Designing a nanobody against dephospho-CoA kinase

The target is dephospho-CoA kinase from Thiotrichales: MLIVGLTGGIGSGKSTAVDAFRVLGIPIIDADKIAKDMVEIGSKALDELAEHFGDDVLTQHGALDRQQLKSLIFKDESALQKVEDILHPRIKKEIEDQIAEATDTSDADYLIVDIPLLVEKNYQEMFDKIIVVDILPEQQIERVKQRDNLSTAQIENILKAQASREERIEHATHILDNSESPDFLQEQIISLHKNFLGLSRPQL

The starting binder is a nanobody, numbered sequentially along its chain: DVQLVESGGGLVQPGGSLRLSCAASESNFSDNNMAWYRQGPGEQRELVAVIFSNGIIYYADSVKGRFTISRDNAKNMVYLLMSNLRPEDTAVYYCNRGRDGPWGQGTQVTVSS

Predicted complex (target, then binder):
């Protein structure tokens, strides 16, 4: 089974690509859902966060207070590093465990890990192939403006916090160009799907 | 939540035809990609055909040229016209938007001489 990472910057249309692979019957591992589940009530990761940062990191119901955590790590690199030391190994392990389970239980020729921070968190070595959903920078800004009602300056600040377009492309084994029509994106996805089916089916 | 009801299956001889129907209960049906899947005896569920929300169609190689997928967004319906049926097409057929469910009961297609 090929292990395929899928990523893209804000406004790239990555979710449209994920939906297309899903309907083609491909197993999808959602790294954002794993990260959210990792800090649910009763998790060891949440307990460690509360032990380190105190009960201020929790809501009155015992869940992670994400805004309070964001405030605690703001401009505090030591606090940010501690949060990452608690979370990153657990999230990575769970992604690896779900890949292993899908490999053991599925006849699929490949699977996709939907992982927005693939480049930023250096996950590249987990994957046989890396798909980047890409758009032209002008279109990216315009799509986010219309969707989120943000100024160009606000969008540029968000982009500075992500890996650059060039960094994502540098790590890509395959690019899905979403700068054209929606039909062109779907046609590229179908072509890539057929390619991966051929790669996954070695000689008999 | 979405309910999917498959129908139109039956017993048919090799070379025969059947038309499957899928009724979806969701209000945003026209925005969704839809597909037919099938599961033969002792097999995992496999993709048969996809119709994307923009009308682009994909067929698995095993059915290309023999099966036709279509949709009617006004009626929240997906169809699969199966022609030149073979014994290996024997399966329970399901419609869905992806691999992970929820699944309907499916409709049995049996191709037997």
């Amino acid at each position: 089974m090929l292990i395929v990472g899928l990523t893209g910057g804000i406004g790239s249309g990555k979710s449209t690509a994920v939906d297309a692979f899903r309907v083609l019957g491909i197993p999808i591992i959602d790294a954002d859902k794993i990260a959210k589940d990792m800090v649910e009530i009763g998790s060891k990761a949440l307990d460690e966060l509360a032990e380190h940062f105190g009960d201020d990191v929790l809501t009155q119901h015992g869940a992670l207070d994400r805004q309070q955590l964001k405030s605690l790590i703001f401009k505090d690199e030591s606090a940010l590093q501690k949060v990452e030391d608690i979370l990153h190994p657990r999230i990575k392990k769970e992604i690896e465990d779900q890949i292993a389970e899908a490999t053991d239980t599925s006849d699929a020729d490949y699977l996709i890990v939907d992982i927005p921070l693939l480049v930023e968190k250096n996950y590249q070595e987990m994957f046989d192939k890396i798909i980047v959903v890409d758009i032209l920078p002008e279109q990216q800004i315009e799509r986010v403006k219309q969707r989120d009602n943000l100024s160009t300056a606000q969008i540029e600040n968000i982009l500075k916090a992500q890996a650059s377009r060039e960094e994502r492309i540098e790590h890509a084994t395959h690019i899905l160009d979403n700068s054209e029509s929606p039909d062109f994106l779907q046609e590229q996805i179908i072509s890539l799907h057929k390619n991966f089916l051929g790669l996954s089916r070695p000689q008999l | 939540d979405v309910q999917l009801v498959e129908s139109g299956g039956g017993l048919v001889q090799p070379g025969g035809s059947l038309r499957l129907s899928c009724a979806a209960s969701e209000s945003n049906f026209s925005d969704n990609n839809m597909a037919w899947y099938r599961q033969g005896p002792g097999e995992q569920r496999e993709l048969v055909a996809v119709i994307f929300s923009n009308g682009i169609i994909y067929y698995a190689d095993s059915v290309k040229g023999r099966f036709t997928i279509s949709r009617d967004n006004a009626k929240n319906m997906v169809y699969l016209l199966m022609s030149n049926l073979r014994p290996e097409d024997t399966a329970v057929y399901y419609c869905n938007r992806g691999r992970d469910g929820p699944w309907g009961q499916g409709t049995q297609v049996t191709v037997s001489s």

Every structure here is computed, and every verdict on binding is a prediction drawn from those structures, not a measurement.

I am working through a panel of designs and would appreciate your view: does Y to S at position 58, in CDR2, make the binder stick better to the target? No, it makes predicted binding much worse. Y58 lies against the target's L24, I190, H193 and K194 and forms a hydrogen bond with H193. Serine keeps a hydroxyl but is probably too short to cover this patch, and the mutant cannot be placed reliably on the target. The starting design remains the running best.

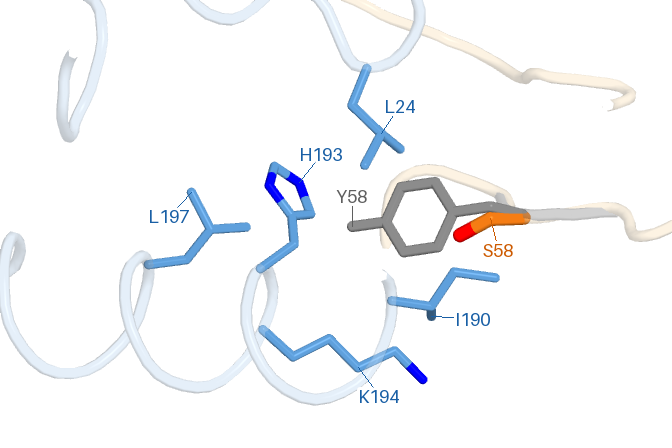
Y to S at position 58, overlaid on the earlier pose near the target's L24, I190, H193 and K194, with the old side chain gray, the new one orange and target residues blue. In every panel, a dashed line is a polar contact in that particular model; the description keeps to bonds found in a majority of the models.

If the binder carried F to V at position 52, in CDR2, would its binding get stronger? No, it is predicted to weaken sharply. F52 bridges two helical stretches of the target, touching A20, V23 and L24 on one side and Q186 and I190 on the other. The mutant's position is uncertain. Valine is also hydrophobic, so what is missing is likely the ring's size and shape.

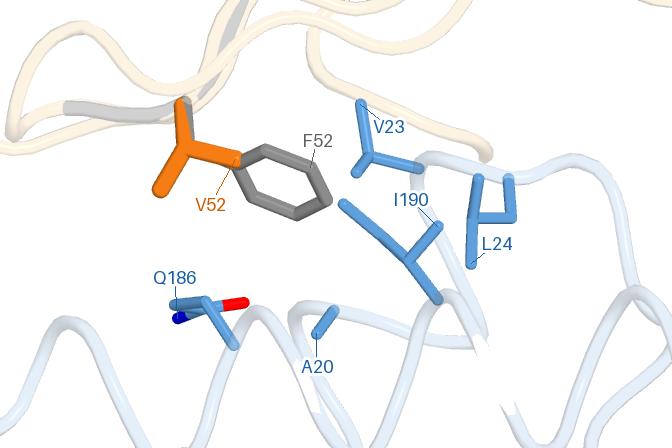
F to V at position 52, overlaid on the earlier pose near the target's A20, V23, L24, Q186 and I190.

Could you assess whether V to D at position 50, in CDR2, makes a better or a worse binder? A worse one, by prediction. V50 rests on the target's V23 and L24, whereas the mutant finds no convincing fit. Aspartate would plausibly have to shed water beside these hydrocarbon side chains with nothing to offset its charge.

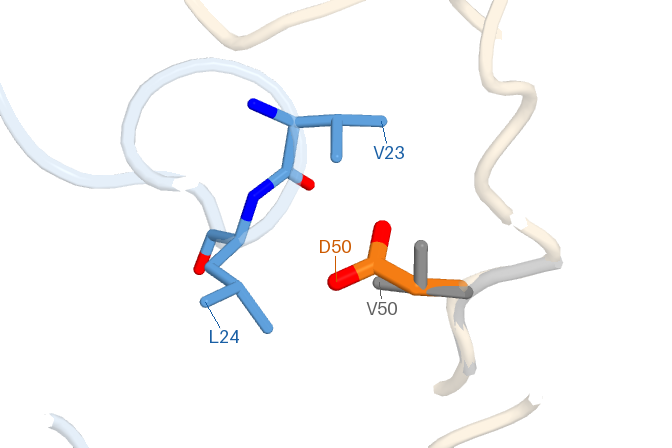
V to D at position 50, overlaid on the earlier pose near the target's V23 and L24.

What is the predicted effect of R to K at position 97, in CDR3? Negative, and strongly so. R97 only grazes the target's R22 and V23, and lysine keeps its charge, yet the modelled complex becomes unreliable. Such faint contacts do not explain so large a loss.

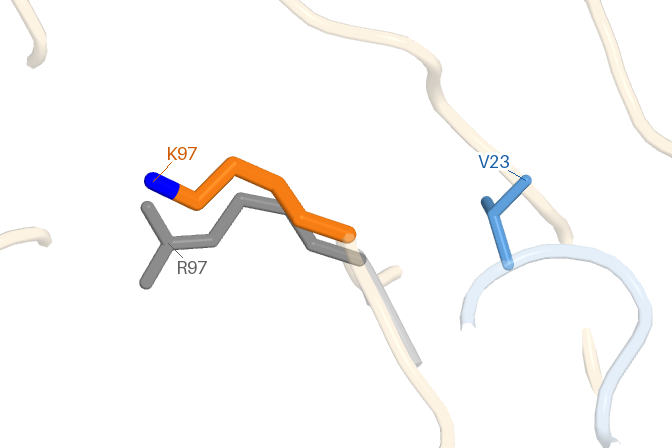
R to K at position 97, near the target's V23.

Does I to N at position 56, in CDR2, help the binder stick? No, predicted binding becomes much worse. I56 leans on the target's D183 and Q186, and with asparagine no dependable pose emerges. Polar residues have nonpolar carbons too, and isoleucine may cover these better than a small amide can.

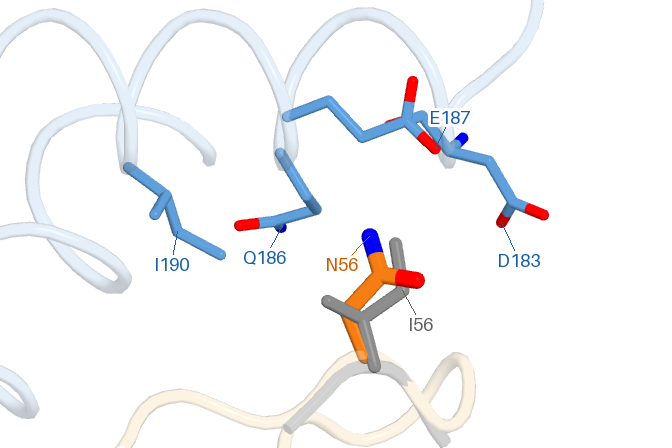
I to N at position 56, overlaid on the earlier pose near the target's D183, Q186, E187 and I190.

If the binder carried Y to G at position 58, in CDR2, would it bind more strongly? No, it is expected to bind far more weakly. Glycine removes the whole side chain that meets the target's L24, I190, H193 and K194, and the mutant's placement is doubtful. As with serine, leaving this patch uncovered is the likely cost.

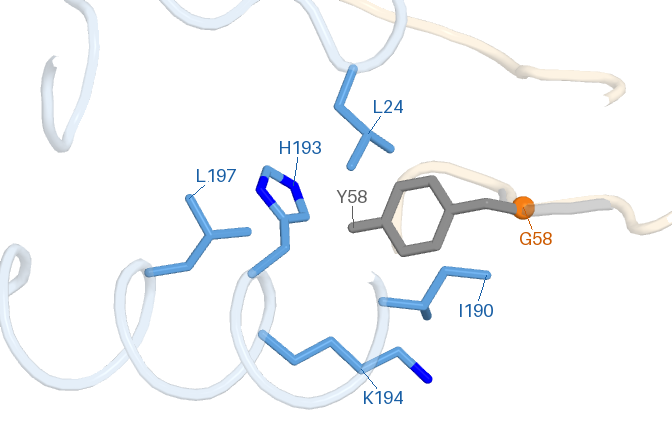
Y to G at position 58, overlaid on the earlier pose near the target's L24, I190, H193 and K194.

Do N to T at position 28, in CDR1, and R to K at position 99, in CDR3, together make a better or a worse binder? A worse binder, as modelled. N28 has no lasting contact with the target. R99 touches the target's loop residue G25 and forms hydrogen bonds with its backbone and with S106. The mutant has no trustworthy pose. Lysine may not reproduce arginine's contacts, but either change could be responsible.

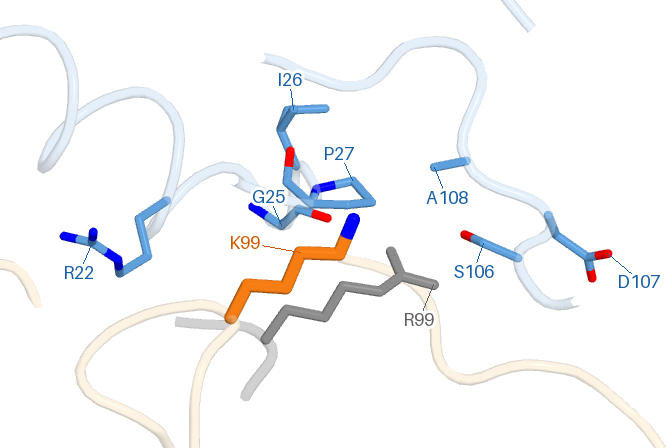
R to K at position 99, overlaid on the earlier pose near the target's R22, G25, S106 and D107.

What does F to E at position 52, in CDR2, do to predicted binding? The effect is strongly negative. The ring that meets the target's A20, V23, L24, Q186 and I190 gives way to a charged side chain, and the binder no longer settles clearly in place. Taken with the valine result, this suggests that the site needs both bulk and nonpolar character.

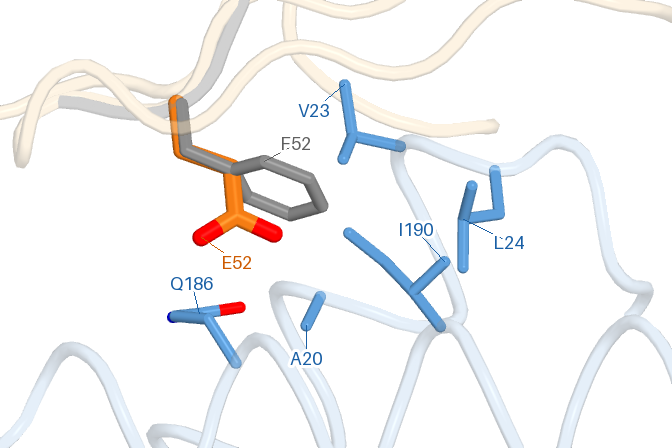
F to E at position 52, overlaid on the earlier pose near the target's A20, V23, L24, Q186 and I190.

In your view, does M to W at position 34, in CDR1, make the binder stick better? No, it worsens predicted binding. M34 only brushes the target's V23, and the mutant's pose is uncertain. This side chain usually points into a nanobody's core, so tryptophan may disturb the fold beneath the binding loops.

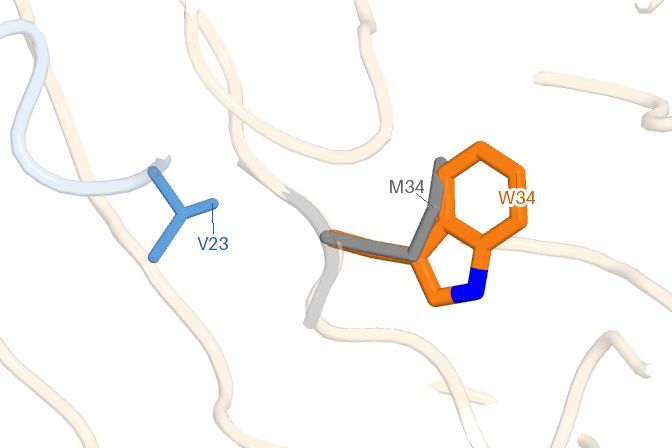
M to W at position 34, overlaid on the earlier pose near the target's V23.

With Y to L at position 58, in CDR2, and R to D at position 99, in CDR3, would binding get stronger? No, it is predicted to weaken greatly. Leucine replaces the ring against the target's L24, I190, H193 and K194. Aspartate replaces the arginine that reaches the target's G25 and S106, reversing the charge near its acidic D107. No reliable complex results, and the blame cannot be divided between the changes.

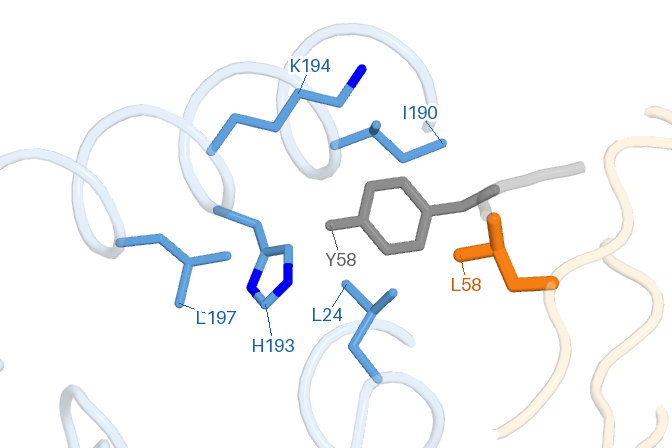
Y to L at position 58, near the target's L24, I190, H193 and K194.

Could you judge whether N to F at position 33, in CDR1, gives a better or a worse binder? A much worse one, the prediction says. N33 sits against the target's V23, and the mutant cannot be positioned with confidence. A ring might seem a good partner for valine, but there may be too little room for it. The starting design is still the running best.

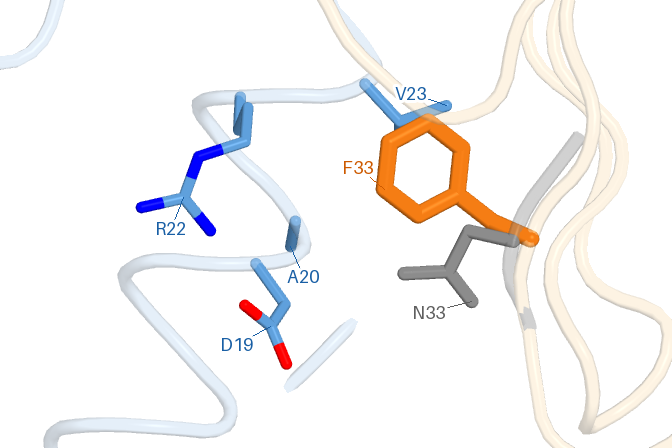
N to F at position 33, overlaid on the earlier pose near the target's D19, A20, R22 and V23.

What is the predicted effect of R to P at position 99, in CDR3? Positive, and strongly so. Arginine's hydrogen bonds to the target's G25 and S106 disappear, while proline keeps contact with G25 and also nestles against the target's R22. Proline restricts the backbone and may hold CDR3 in a shape that suits this edge of the target. It also removes a positive charge near R22. This mutant becomes the running best.

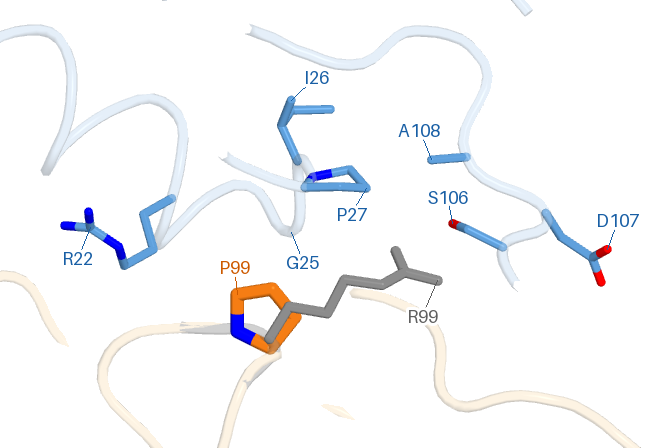
R to P at position 99, near the target's R22, G25, S106 and D107.

Do D to R at position 31 and N to L at position 32, both in CDR1, make the binder stick better? Yes, they improve predicted binding. Neither position holds a steady contact with the target before or after, so contacts do not explain the gain. An effect on loop shape or overall charge is possible, and neither change can be credited alone. Both join P99 in the running best.

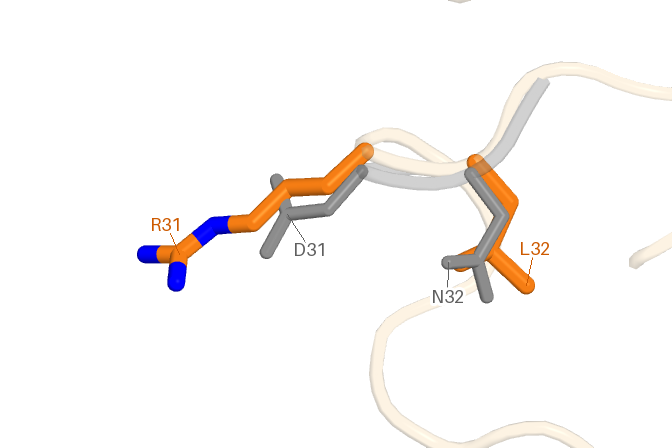
D to R at position 31 and N to L at position 32, with no target residue close enough to be drawn.

If the binder carried Y to F at position 58, in CDR2, would its binding get stronger? No, it is predicted to weaken instead. Phenylalanine meets the same target residues as tyrosine, L24, I190, H193 and K194, and the binder's I56 gains a contact with the target's Q186. The hydroxyl seems to matter, but the contacts do not show why, since Y58 in the running best already lacks the hydrogen bond to H193.

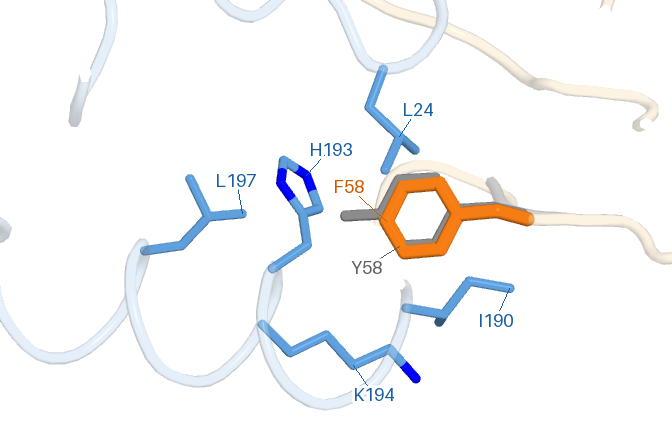
Y to F at position 58, near the target's L24, I190, H193 and K194.

Does G to Y at position 101, in CDR3, turn this into a better or a worse binder? A better binder, by prediction. Glycine makes no steady contact, whereas tyrosine lies against the target's R22, and the binder's neighbouring D100 now forms a salt bridge with that arginine. Aromatic rings pair well with arginine, and this one may steady R22 where the aspartate can reach it. Y101 is kept in the running best.

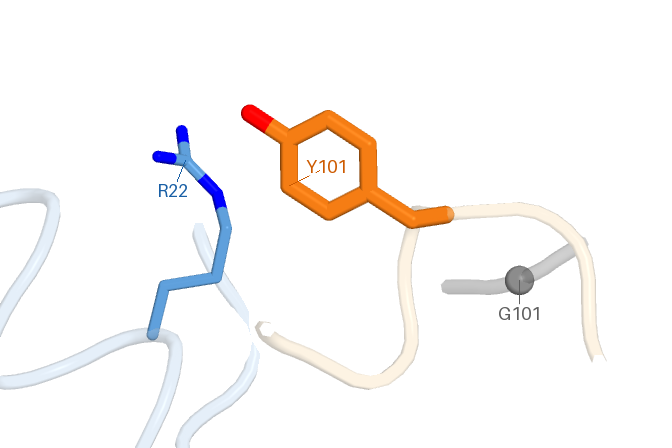
G to Y at position 101, near the target's R22.

What is the predicted effect of P to R at position 99 together with Y to G at position 101, both in CDR3? Negative. These changes restore the starting residues. R99 regains its hydrogen bond to the backbone of the target's G25, but both positions lose touch with the target's R22, and the binder's D100 loses its salt bridge. Engaging R22 appears to be worth more than the recovered bond, so P99 and Y101 stay.

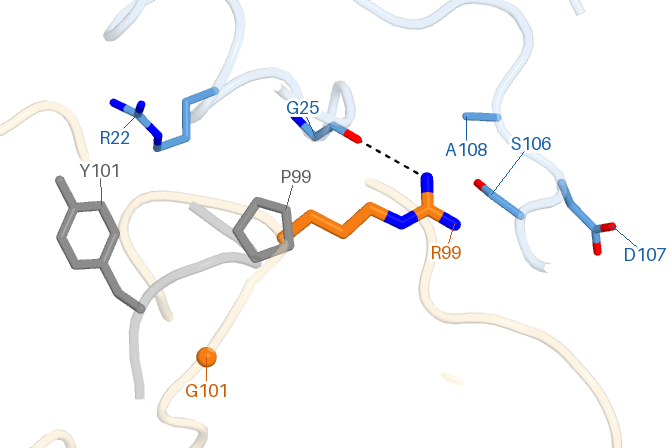
P to R at position 99 and Y to G at position 101, near the target's R22, G25, S106 and D107.

Would you say that Y to N at position 58, in CDR2, makes the binder stick better? No, it makes predicted binding worse. Asparagine still reaches the target's I190 but loses L24, H193 and K194, and the binder's P99 slips from the target's R22. Again a small side chain seems unable to cover the patch. The drop is milder than with serine or glycine, but those were tried in the starting design and are not directly comparable.

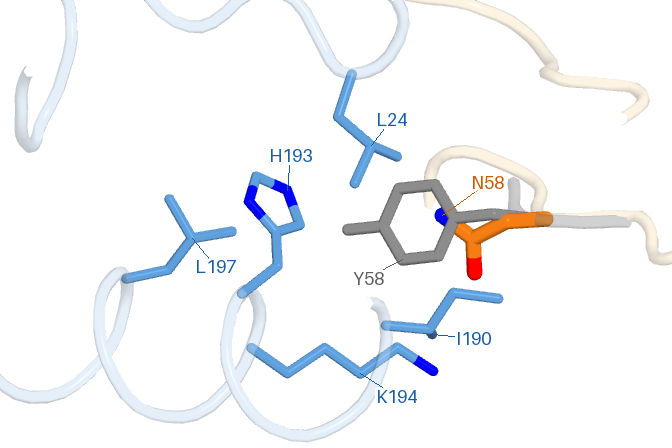
Y to N at position 58, near the target's L24, I190, H193 and K194.

If the binder carried N to I at position 96 and R to S at position 97, at the base of CDR3, would binding get stronger? No, it is expected to weaken a great deal. Position 96 loses its faint contact with the target's V23, while position 97 still skims V23 but no longer R22. The binder's Y37 gains a hydrogen bond to the backbone of the target's G25, but P99 leaves G25, and both D100 and Y101 let go of R22. The original pair may support the loop's shape, which would also fit the lysine result at 97, though the two changes cannot be separated here.

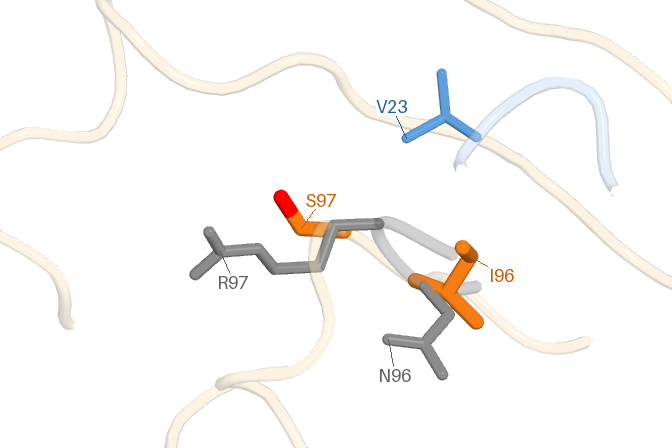
N to I at position 96 and R to S at position 97, near the target's V23.

The best design overall carries D to R at position 31, N to L at position 32, R to P at position 99 and G to Y at position 101. It is predicted to bind far better than the start, with a confidently modelled interface.

Its sequence is: DVQLVESGGGLVQPGGSLRLSCAASESNFSRLNMAWYRQGPGEQRELVAVIFSNGIIYYADSVKGRFTISRDNAKNMVYLLMSNLRPEDTAVYYCNRGPDYPWGQGTQVTVSS

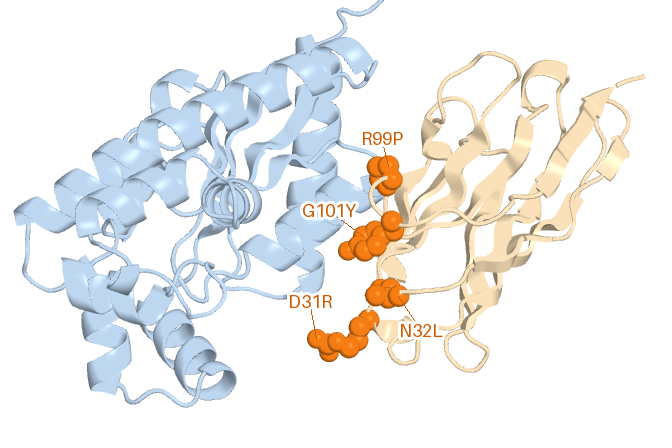
The final complex, with the target pale blue, the binder pale orange and the side chains that differ from the start as orange spheres.

The predictions favor a binder that covers the target's hydrophobic V23, L24 and I190 with closely fitting side chains. On the binder, that means a large nonpolar ring at 52, tyrosine at 58, a small nonpolar residue at 50 and a compact one at 33. Isoleucine is preferred to asparagine at 56, beside the target's D183 and E187. The binder's Y37, Q44, L47 and N54 add contacts with the target's V23, D107, L24 and D183 respectively, though their importance is untested.

At the edge of the site, the predictions favor surrounding the target's R22 with proline at 99, an acid at 100 and an aromatic ring at 101, while keeping the binder's N96 and R97 beneath them. R31 and L32 are favored as a pair, without any steady contact. They disfavor acidic residues at 50 or 52, smaller side chains at 52 or 58, large rings at 33 or 34, and even the conservative swaps to phenylalanine at 58 and lysine at 97.